Client: The target is a DUF1858 domain-containing protein from Bacillota: MHKKIDLDDSVYKLCTLHPELKAVMKDAGFQNITKPGMLETAGRIMTIPKGARMMQIEWNHVLDILKAHGFDPVWKGEKQ

The starting antibody Fv, with heavy (HC) and light (LC) chains each numbered sequentially, is: VH: QITLKESGPTLVKPTQTLTLTCTVSGFSLEEYFVHWIRQPPGKALEWLGVIIGDRIKVYNAAFMSRLTITKDNSKNQVVLTMNNMDPVDTATYYCARDRLSGWDFDYWGQGTLVTVSS VL: DIQMTQSPSSLSASVGDRVTITCKASQDIDIWLAWYQQKPGKAPKLLIYDASNRATGVPDRFSGSGYGTDFTFTISSLQPEDIATYFCQQDKKFPLTFGQGTKLEIK

Modelled complex:
């Protein structure tokens, strides 16, 4: 049941591929994601794992919310 | 090939301002963040700060009153300025690139030793 | 600030030995811990990120584990080229902080 999202992709790219993710991320604690222009600026350079730490959001909480909404977060680097 | 290289003076007198330039190649400063980190002789690494995007600056509070980090994306340069140098600031200064999904550092410059003495 | 404390501060081992180094964080850092190798006069080299993932090109004799505050770095079979100082780093919270290092020597 799972839309794979690559955690190395920017928040902007992920939200472009999955428009519903923006609301999910706000529910997870990324309060600023819905501010006008934020996704198109900061969101282009930030990834979910980096952003979670910068915003001091617990990582297991982010994972739980993403999975509860049908996302399967993956890291490309883990295949090495 | 990804490279970072620190350049600038290696000897600075107390009270002077240090300016170091990190020149990068093989990646875009629009996509990756470059941090400044230093290592006093025989001691642990100390993280100094990072510029995120064009305007967000995050500095270690221990240094933030004297520290400025700027960048020029078109010149592939990240610049550290540290005012009011003191002999305790003697260290090897590194620039380093973080990973896309982490605040850890997959590429480092060779480092430059900056000595602060009379 | 989150303090990172390594043990031991130095270690002497023979080629082929299993080497274990520990790192303790003063606060819960989830999995957000990296391990570096630093040889004299050289920049650190990233070995392990996110507690247990090997960086690109790092031999599989290097591994890491842990969660929360207690982390372990292991070299499964020590090689002569592994002489170095090893550091942990937390990357959960700014300022990013490093362990004081473990100097590894060959007997």
């Amino acid at each position: 049941m799972h839309k794979k999202i690559d955690l190395d992709d920017s928040v902007y790219k992920l939200c472009t591929l999955h428009p519903e993710l923006k609301a999910v991320m706000k529910d997870a604690g990324f309060q600023n994601i819905t501010k006008p222009g934020m996704l198109e600026t900061a969101g282009r350079i930030m990834t979910i794992p980096k952003g979670a730490r910068m915003m001091q959001i617990e990582w297991n909480h982010v994972l739980d919310i993403l999975k509860a909404h049908g996302f399967d977060p993956v890291w490309k680097g883990e295949k090495q | 090939q990804i490279t970072l290289k620190e350049s600038g003076p290696t000897l600075v007198k107390p009270t002077q301002t240090l300016t170091l330039t990190c020149t990068v190649s093989g990646f875009s400063l629009e996509e990756y963040f470059v941090h400044w980190i230093r290592q006093p002789p025989g001691k642990a690494l100390e993280w100094l700060g990072v510029i995120i995007g064009d305007r967000i600056k995050v500095y270690n509070a221990a240094f933030m009153s004297r520290l400025t980090i700027t960048k020029d994306n078109s010149k592939n340069q990240v610049v550290l300025t540290m005012n009011n140098m003191d002999p305790v600031d003697t260290a090897t200064y590194y620039c380093a690139r973080d990973r896309l999904s982490g605040w850890d550092f997959d590429y480092w410059g060779q480092g430059t030793l900056v000595t602060v003495s009379s | 600030d989150i303090q990172m404390t390594q043990s031991p501060s130095s270690l002497s081992a023979s080629v082929g030995d299993r080497v274990t180094i520990t790192c303790k964080a003063s606060q819960d850092i989830d999995i957000w811990l990296a391990w570096y190798q630093q040889k004299p006069g050289k920049a650190p080299k990233l070995l392990i990120y996110d507690a247990s993932n090997r960086a690109t090109g790092v031999p599989d004799r290097f591994s890491g584990s842990g969660y929360g505050t207690d982390f372990t770095f292991t070299i499964s079979s020590l090689q002569p080229e592994d002489i170095a100082t090893y550091f942990c780093q937390q990357d959960k919270k700014f300022p990013l902080t490093f362990g004081q290092g473990t100097k590894l020597e060959i007997k």

Consultant: All structures and binding outcomes here are computed, not measured.

Client: Does HC D98L with G102I disrupt association with the target?

Consultant: Yes, predicted association is severely disrupted, so the baseline stays. In CDR-H3, Asp98 forms a salt bridge with target Lys50, while Gly102 grazes target Lys50 and Arg53. The variant has no reliable pose; lost charge pairing or added bulk could be responsible.

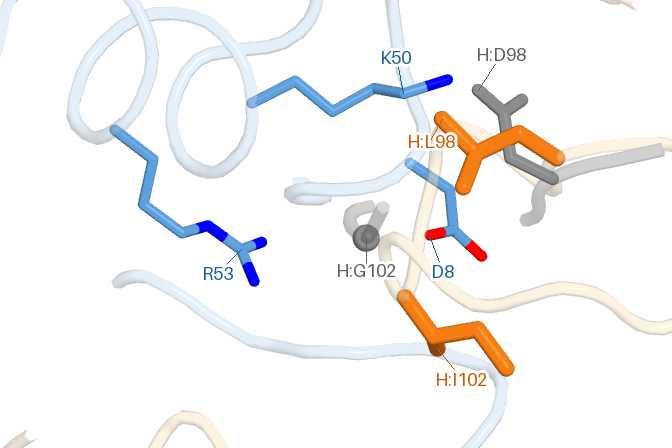
HC D98L and G102I overlaid on the baseline pose, with old side chains gray, new ones orange, and target Asp8, Lys50 and Arg53 blue. The close-ups each come from a single predicted structure, whose polar contacts are dashed; some don't hold up in repeat predictions, and the text doesn't count them.

Client: Claim: the LC D30H and T56S variant binds better than the baseline. Agree or disagree?

Consultant: Agree, it is predicted to bind better, and both edits carry forward. CDR-L1 Asp30 sits near target Glu58, so histidine plausibly relieves repulsion, though it only brushes target Trp59 and Asn60. CDR-L2 position 56 grazes target Gln80 either way. Elsewhere, HC Arg99 and LC Tyr49 engage target Glu78, and HC Trp103 gains target Met46.

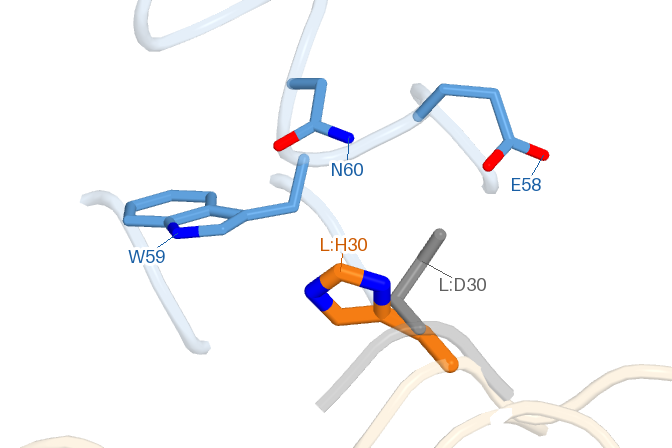
LC D30H with target Glu58, Trp59 and Asn60.

Client: Comment on whether HC G53T favours or disfavours binding.

Consultant: It favours predicted binding and joins the baseline. This CDR-H2 glycine hardly reaches target Ile45, whereas threonine rests against the target's helical Thr41 and Ala42. HC Ile56 and Trp103 also gain target Met38 and Met54, respectively. The added packing apparently outweighs losing both contacts with target Glu78.

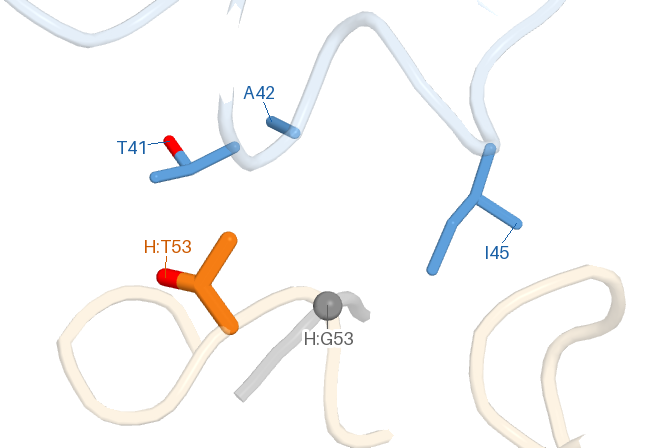
HC G53T with target Thr41, Ala42 and Ile45.

Client: Does HC E30D with F33A disrupt association?

Consultant: No, predicted association is promoted, and both CDR-H1 edits are kept. Position 30 skims target Arg44 and Ile45 either way. HC Phe33 lies against target Ile45, Met46 and Lys50, while alanine only grazes Ile45. HC Trp103 loses its packing against target Arg53, but HC Ile52 gains target Ala42 and Ile45, so removing the ring may let CDR-H2 settle closer.

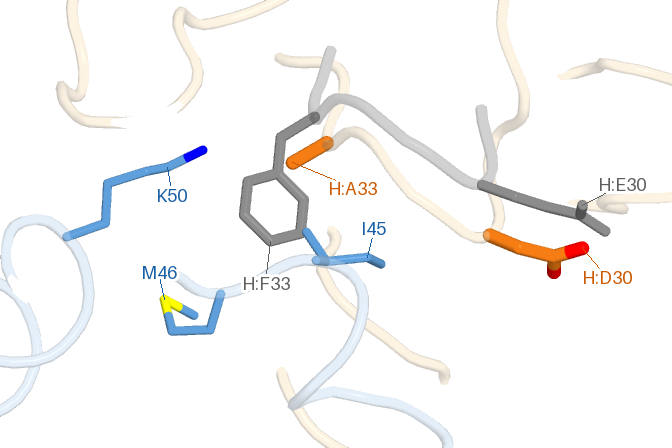
HC E30D and F33A with target Ile45, Met46 and Lys50.

Client: HC R99L with S101L makes a better binder. Agree or disagree?

Consultant: Disagree; predicted binding is far worse, and neither is kept. In the baseline's CDR-H3, Arg99 has a backbone hydrogen bond to target Lys50 and again pairs with target Glu78. HC Ser101 hydrogen-bonds to target Asp8 and the Leu7 backbone. Leucines cannot supply polar side-chain bonds, a plausible cause, though the variant has no dependable pose.

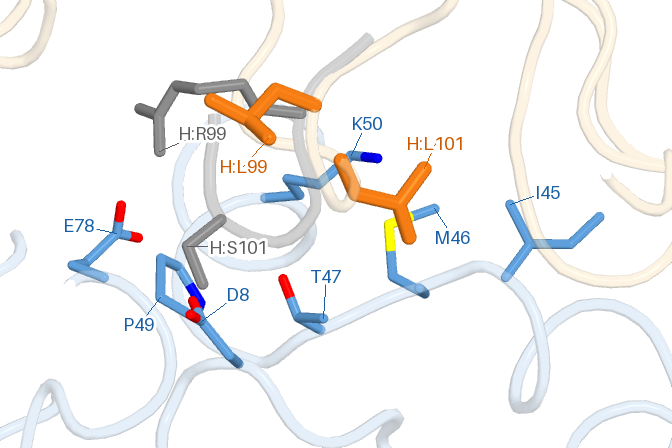
HC R99L and S101L overlaid on the baseline pose, with target Asp8, Ile45, Met46, Thr47, Pro49, Lys50 and Glu78.

Client: Do HC T53W and I56M favour or disfavour binding?

Consultant: They are predicted to do neither, so the baseline stands. In CDR-H2, tryptophan covers target Thr41 and Ala42 as threonine does, while position 56 trades target Met38 for Ala42. This patch seems to tolerate bulk without rewarding it.

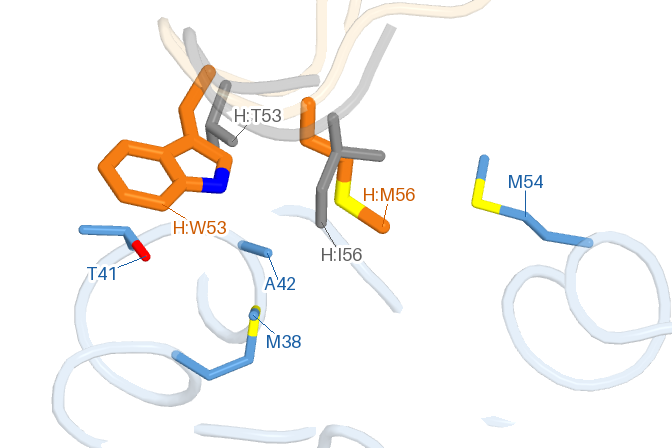
HC T53W and I56M with target Met38, Thr41, Ala42 and Met54.

Client: Does HC I52M with LC W32I disrupt association?

Consultant: Yes, modelled association suffers greatly, and both are dropped. HC Ile52 nestles among target Ala42, Ile45, Met46 and Met54; methionine holds no stable contact, and the pose shifts. CDR-L1 Trp32 spans target Arg53, Trp59 and Trp75, but isoleucine retains only Arg53. Two hydrophobic patches suffer together, so neither edit takes sole blame.

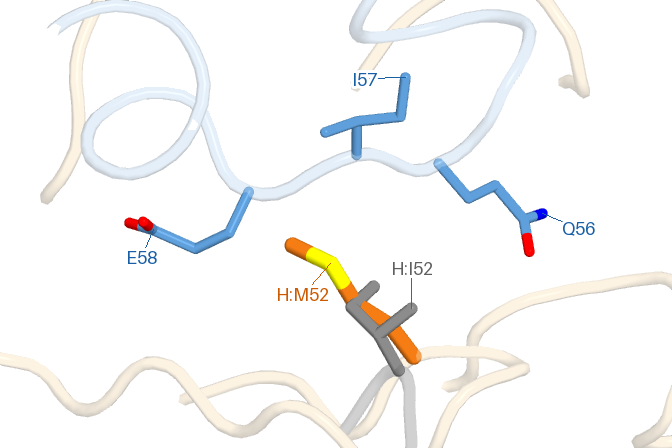
HC I52M, with the old binder overlaid on the new pose, and target Gln56, Ile57 and Glu58.

Client: Claim: LC D50T with K93R beats the baseline. Do you agree?

Consultant: I disagree; predicted binding is about equal, and the baseline holds. CDR-L2 position 50 swaps a glancing contact with target Arg53 for one with Trp75. In CDR-L3, arginine keeps lysine's packing against target Gln56 and adds a salt bridge to target Glu58, without evident benefit.

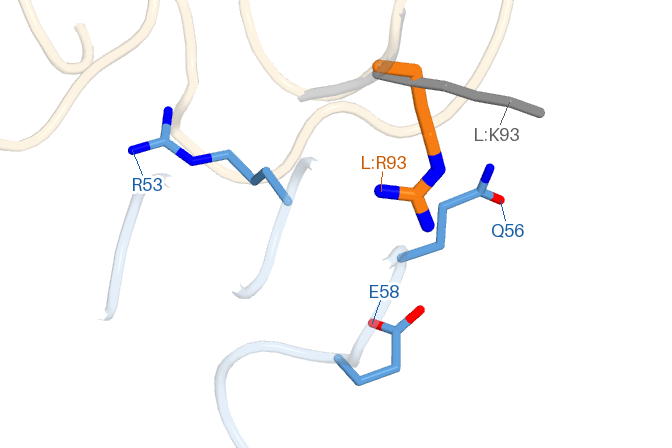
LC K93R with target Arg53, Gln56 and Glu58.

Client: Comment on whether HC S101H with G102Y favours binding.

Consultant: It strongly disfavours predicted binding and is set aside. Histidine keeps serine's hydrogen bonds to target Asp8 and Arg53, but loses the Leu7 bond and the packing against Pro49 and Trp75. Tyrosine reaches target Trp75, unlike glycine, while HC Leu100 loses target Asp8 and LC Trp32 loses target Trp59. This stretch of CDR-H3 probably lacks room for rings.

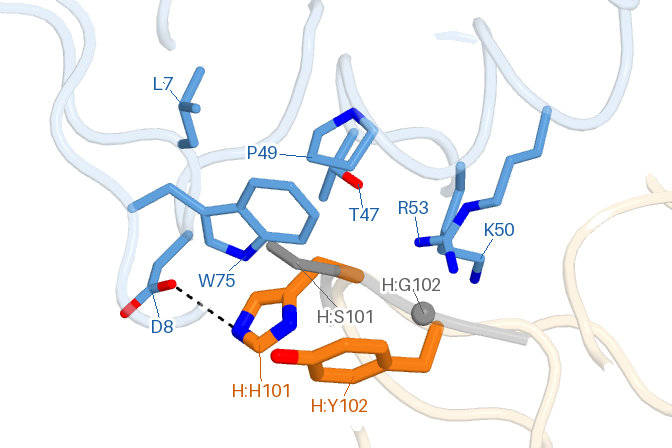
HC S101H and G102Y with target Leu7, Asp8, Thr47, Pro49, Lys50, Arg53 and Trp75.

Client: Does LC S56R disrupt association?

Consultant: No, predicted association is unaffected, and serine stays. It only brushes target Gln80, and arginine finds no lasting partner, suggesting a peripheral position. HC Leu100 picks up target Lys79, to no clear advantage.

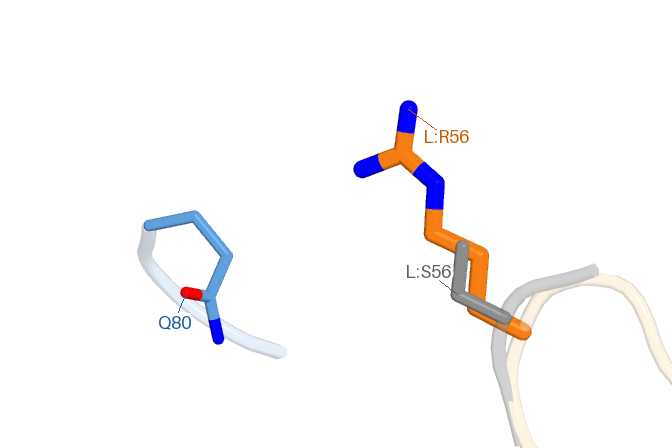
LC S56R with target Gln80.

Client: The HC D30E variant binds better. Agree or disagree?

Consultant: Disagree; it is computed to be about equal, so aspartate remains. Both acids just skim target Arg44 and Ile45. Since this undoes HC E30D at no apparent cost, F33A probably accounts for that pair's gain.

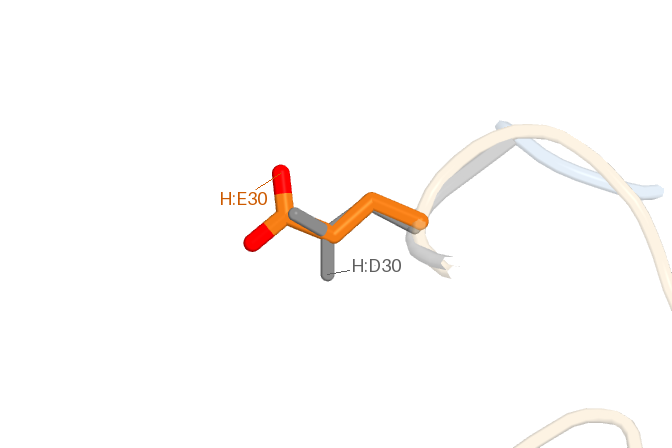
HC D30E, with no target residue near enough to draw.

Client: Does LC K93Y favour or disfavour binding?

Consultant: Neither, by prediction, and lysine stays. Its packing against target Gln56 dwindles to a light touch with tyrosine. Lysine, arginine and tyrosine all fare alike, so charge seems unimportant here.

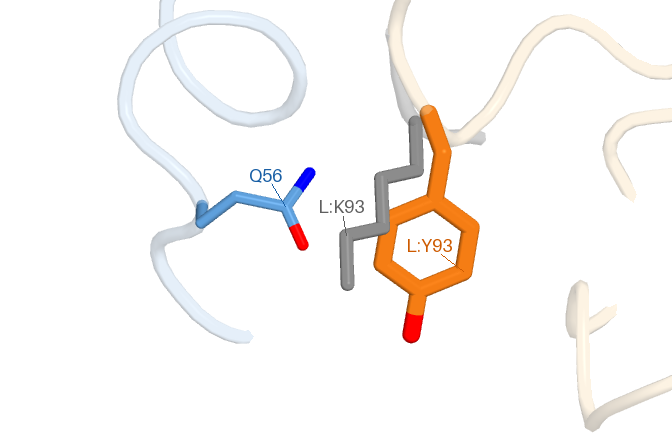
LC K93Y with target Gln56.

Client: Does HC I52L with L100I disrupt association?

Consultant: No, modelled association is essentially unchanged, as is the baseline. HC Leu52 keeps target Ile45 and Met54 but loses Ala42 and Met46. HC Ile100 preserves the packing against target Asp8 and the backbone bond to Thr47. Nearby, HC Arg99 loses its bond to target Lys50 and HC Ser101 loses target Trp75, while HC Trp103 regains target Arg53. Exchanging these branched hydrophobic residues appears tolerable.

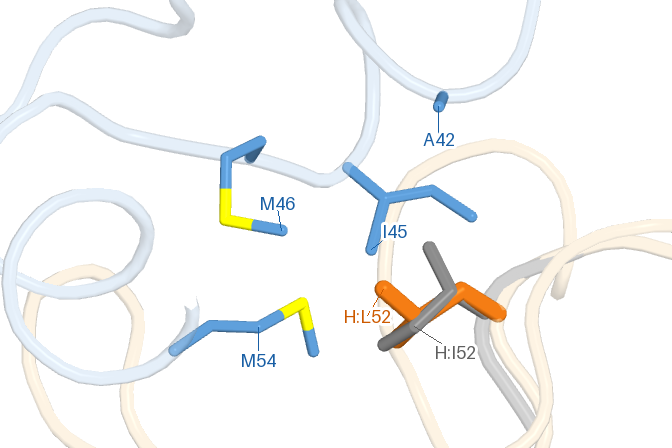
HC I52L with target Ala42, Ile45, Met46 and Met54.

Client: Claim: LC H30F improves on the baseline. Agree or disagree?

Consultant: Disagree; expected binding is about equal, so histidine stays. Phenylalanine sits against target Trp59, which histidine only grazes, and HC Trp103 gains target Arg53. Avoiding a negative charge here may matter more than close packing.

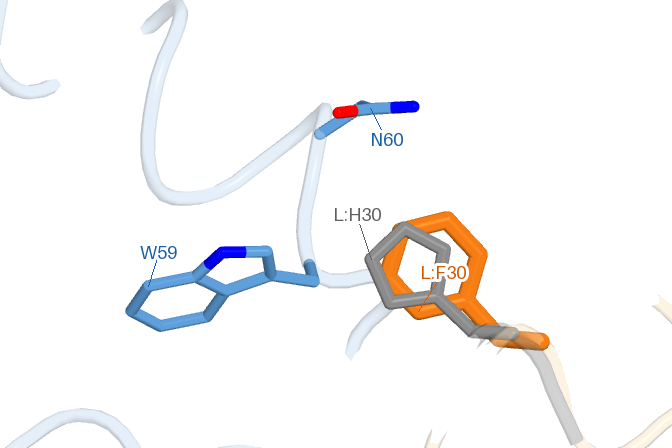
LC H30F with target Trp59 and Asn60.

Client: Comment on how HC S101L with W103R affects binding.

Consultant: It heavily disfavours predicted binding, and neither edit is kept. In CDR-H3, Trp103 lies against target Met46, Lys50 and Met54 and hydrogen-bonds to the Lys50 backbone. The variant docks differently: arginine bonds to the target's Pro36 backbone, and leucine exchanges serine's network for target Asn32, Met54 and Met55. Either edit could dislodge the loop.

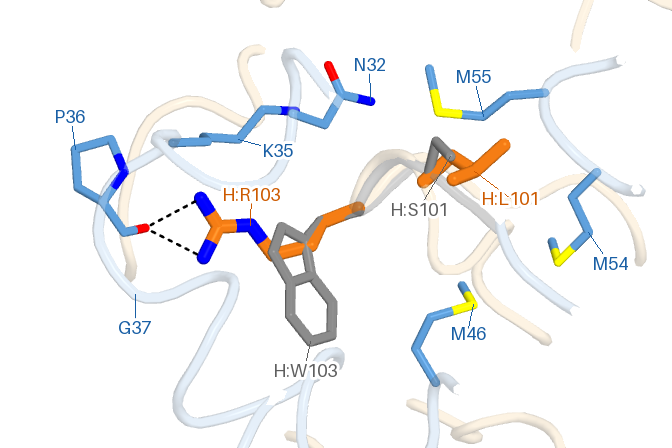
HC S101L and W103R, with the old binder overlaid on the new pose, and target Asn32, Lys35, Pro36, Gly37, Met46, Met54 and Met55.

Client: Does LC W32L disrupt association?

Consultant: Yes, predicted association is weakened, so tryptophan stays. Leucine keeps target Arg53 but loses Trp59 and Trp75. LC Lys93 also loses target Gln56, although HC Trp103 gains target Arg53. Like isoleucine, leucine seems too small to replace the broad indole ring.

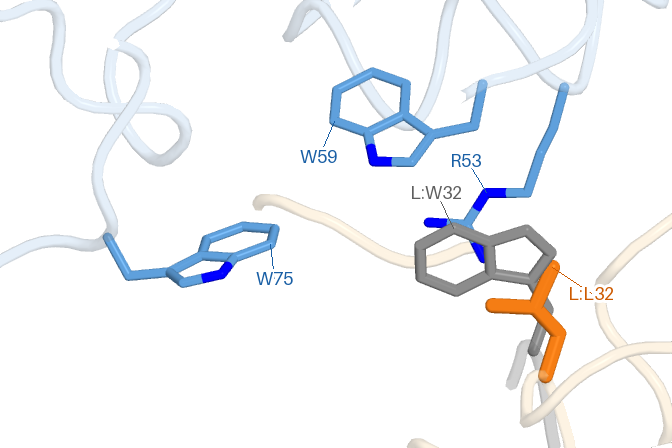
LC W32L with target Arg53, Trp59 and Trp75.

Client: Which design is best overall?

Consultant: The one carrying HC E30D, F33A and G53T with LC D30H and T56S, which is predicted to bind far better than the start: VH: QITLKESGPTLVKPTQTLTLTCTVSGFSLDEYAVHWIRQPPGKALEWLGVIITDRIKVYNAAFMSRLTITKDNSKNQVVLTMNNMDPVDTATYYCARDRLSGWDFDYWGQGTLVTVSS VL: DIQMTQSPSSLSASVGDRVTITCKASQDIHIWLAWYQQKPGKAPKLLIYDASNRASGVPDRFSGSGYGTDFTFTISSLQPEDIATYFCQQDKKFPLTFGQGTKLEIK

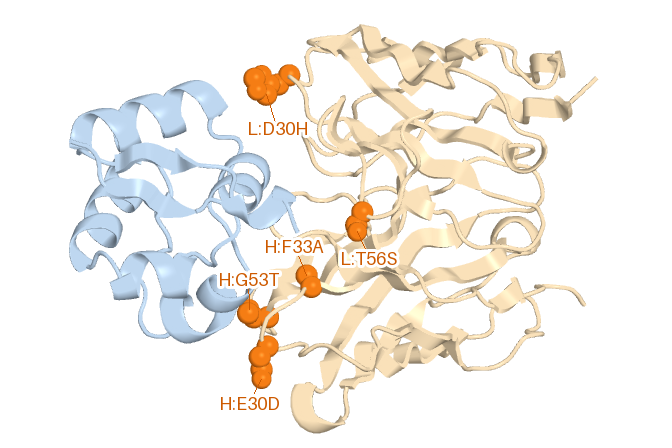
The final complex, with the target pale blue, the binder pale orange and side chains differing from the start as orange spheres.

Client: What does this target want from a binder?

Consultant: The predictions favour acids facing its basic helix: HC Asp98 at target Lys50 and LC Asp91 at target Arg53. In CDR-H3, they favour Arg99 opposite target Glu78, small polar Ser101 at target Leu7 and Asp8, compact Gly102, and Trp103 over target Met46 and Met54. Those loop residues change only in pairs, so their individual weights are uncertain.

They also favour a branched hydrophobic residue at HC 52, a side chain at HC 53 reaching target Thr41 and Ala42, a small residue at HC 33, and tryptophan at LC 32. HC 30, LC 56 and LC 93 appear tolerant. The predictions argue against crowding HC 101 and 102, stripping CDR-H3 of its polar contacts, shrinking LC Trp32 and, probably, placing an acid at LC 30 beside target Glu58.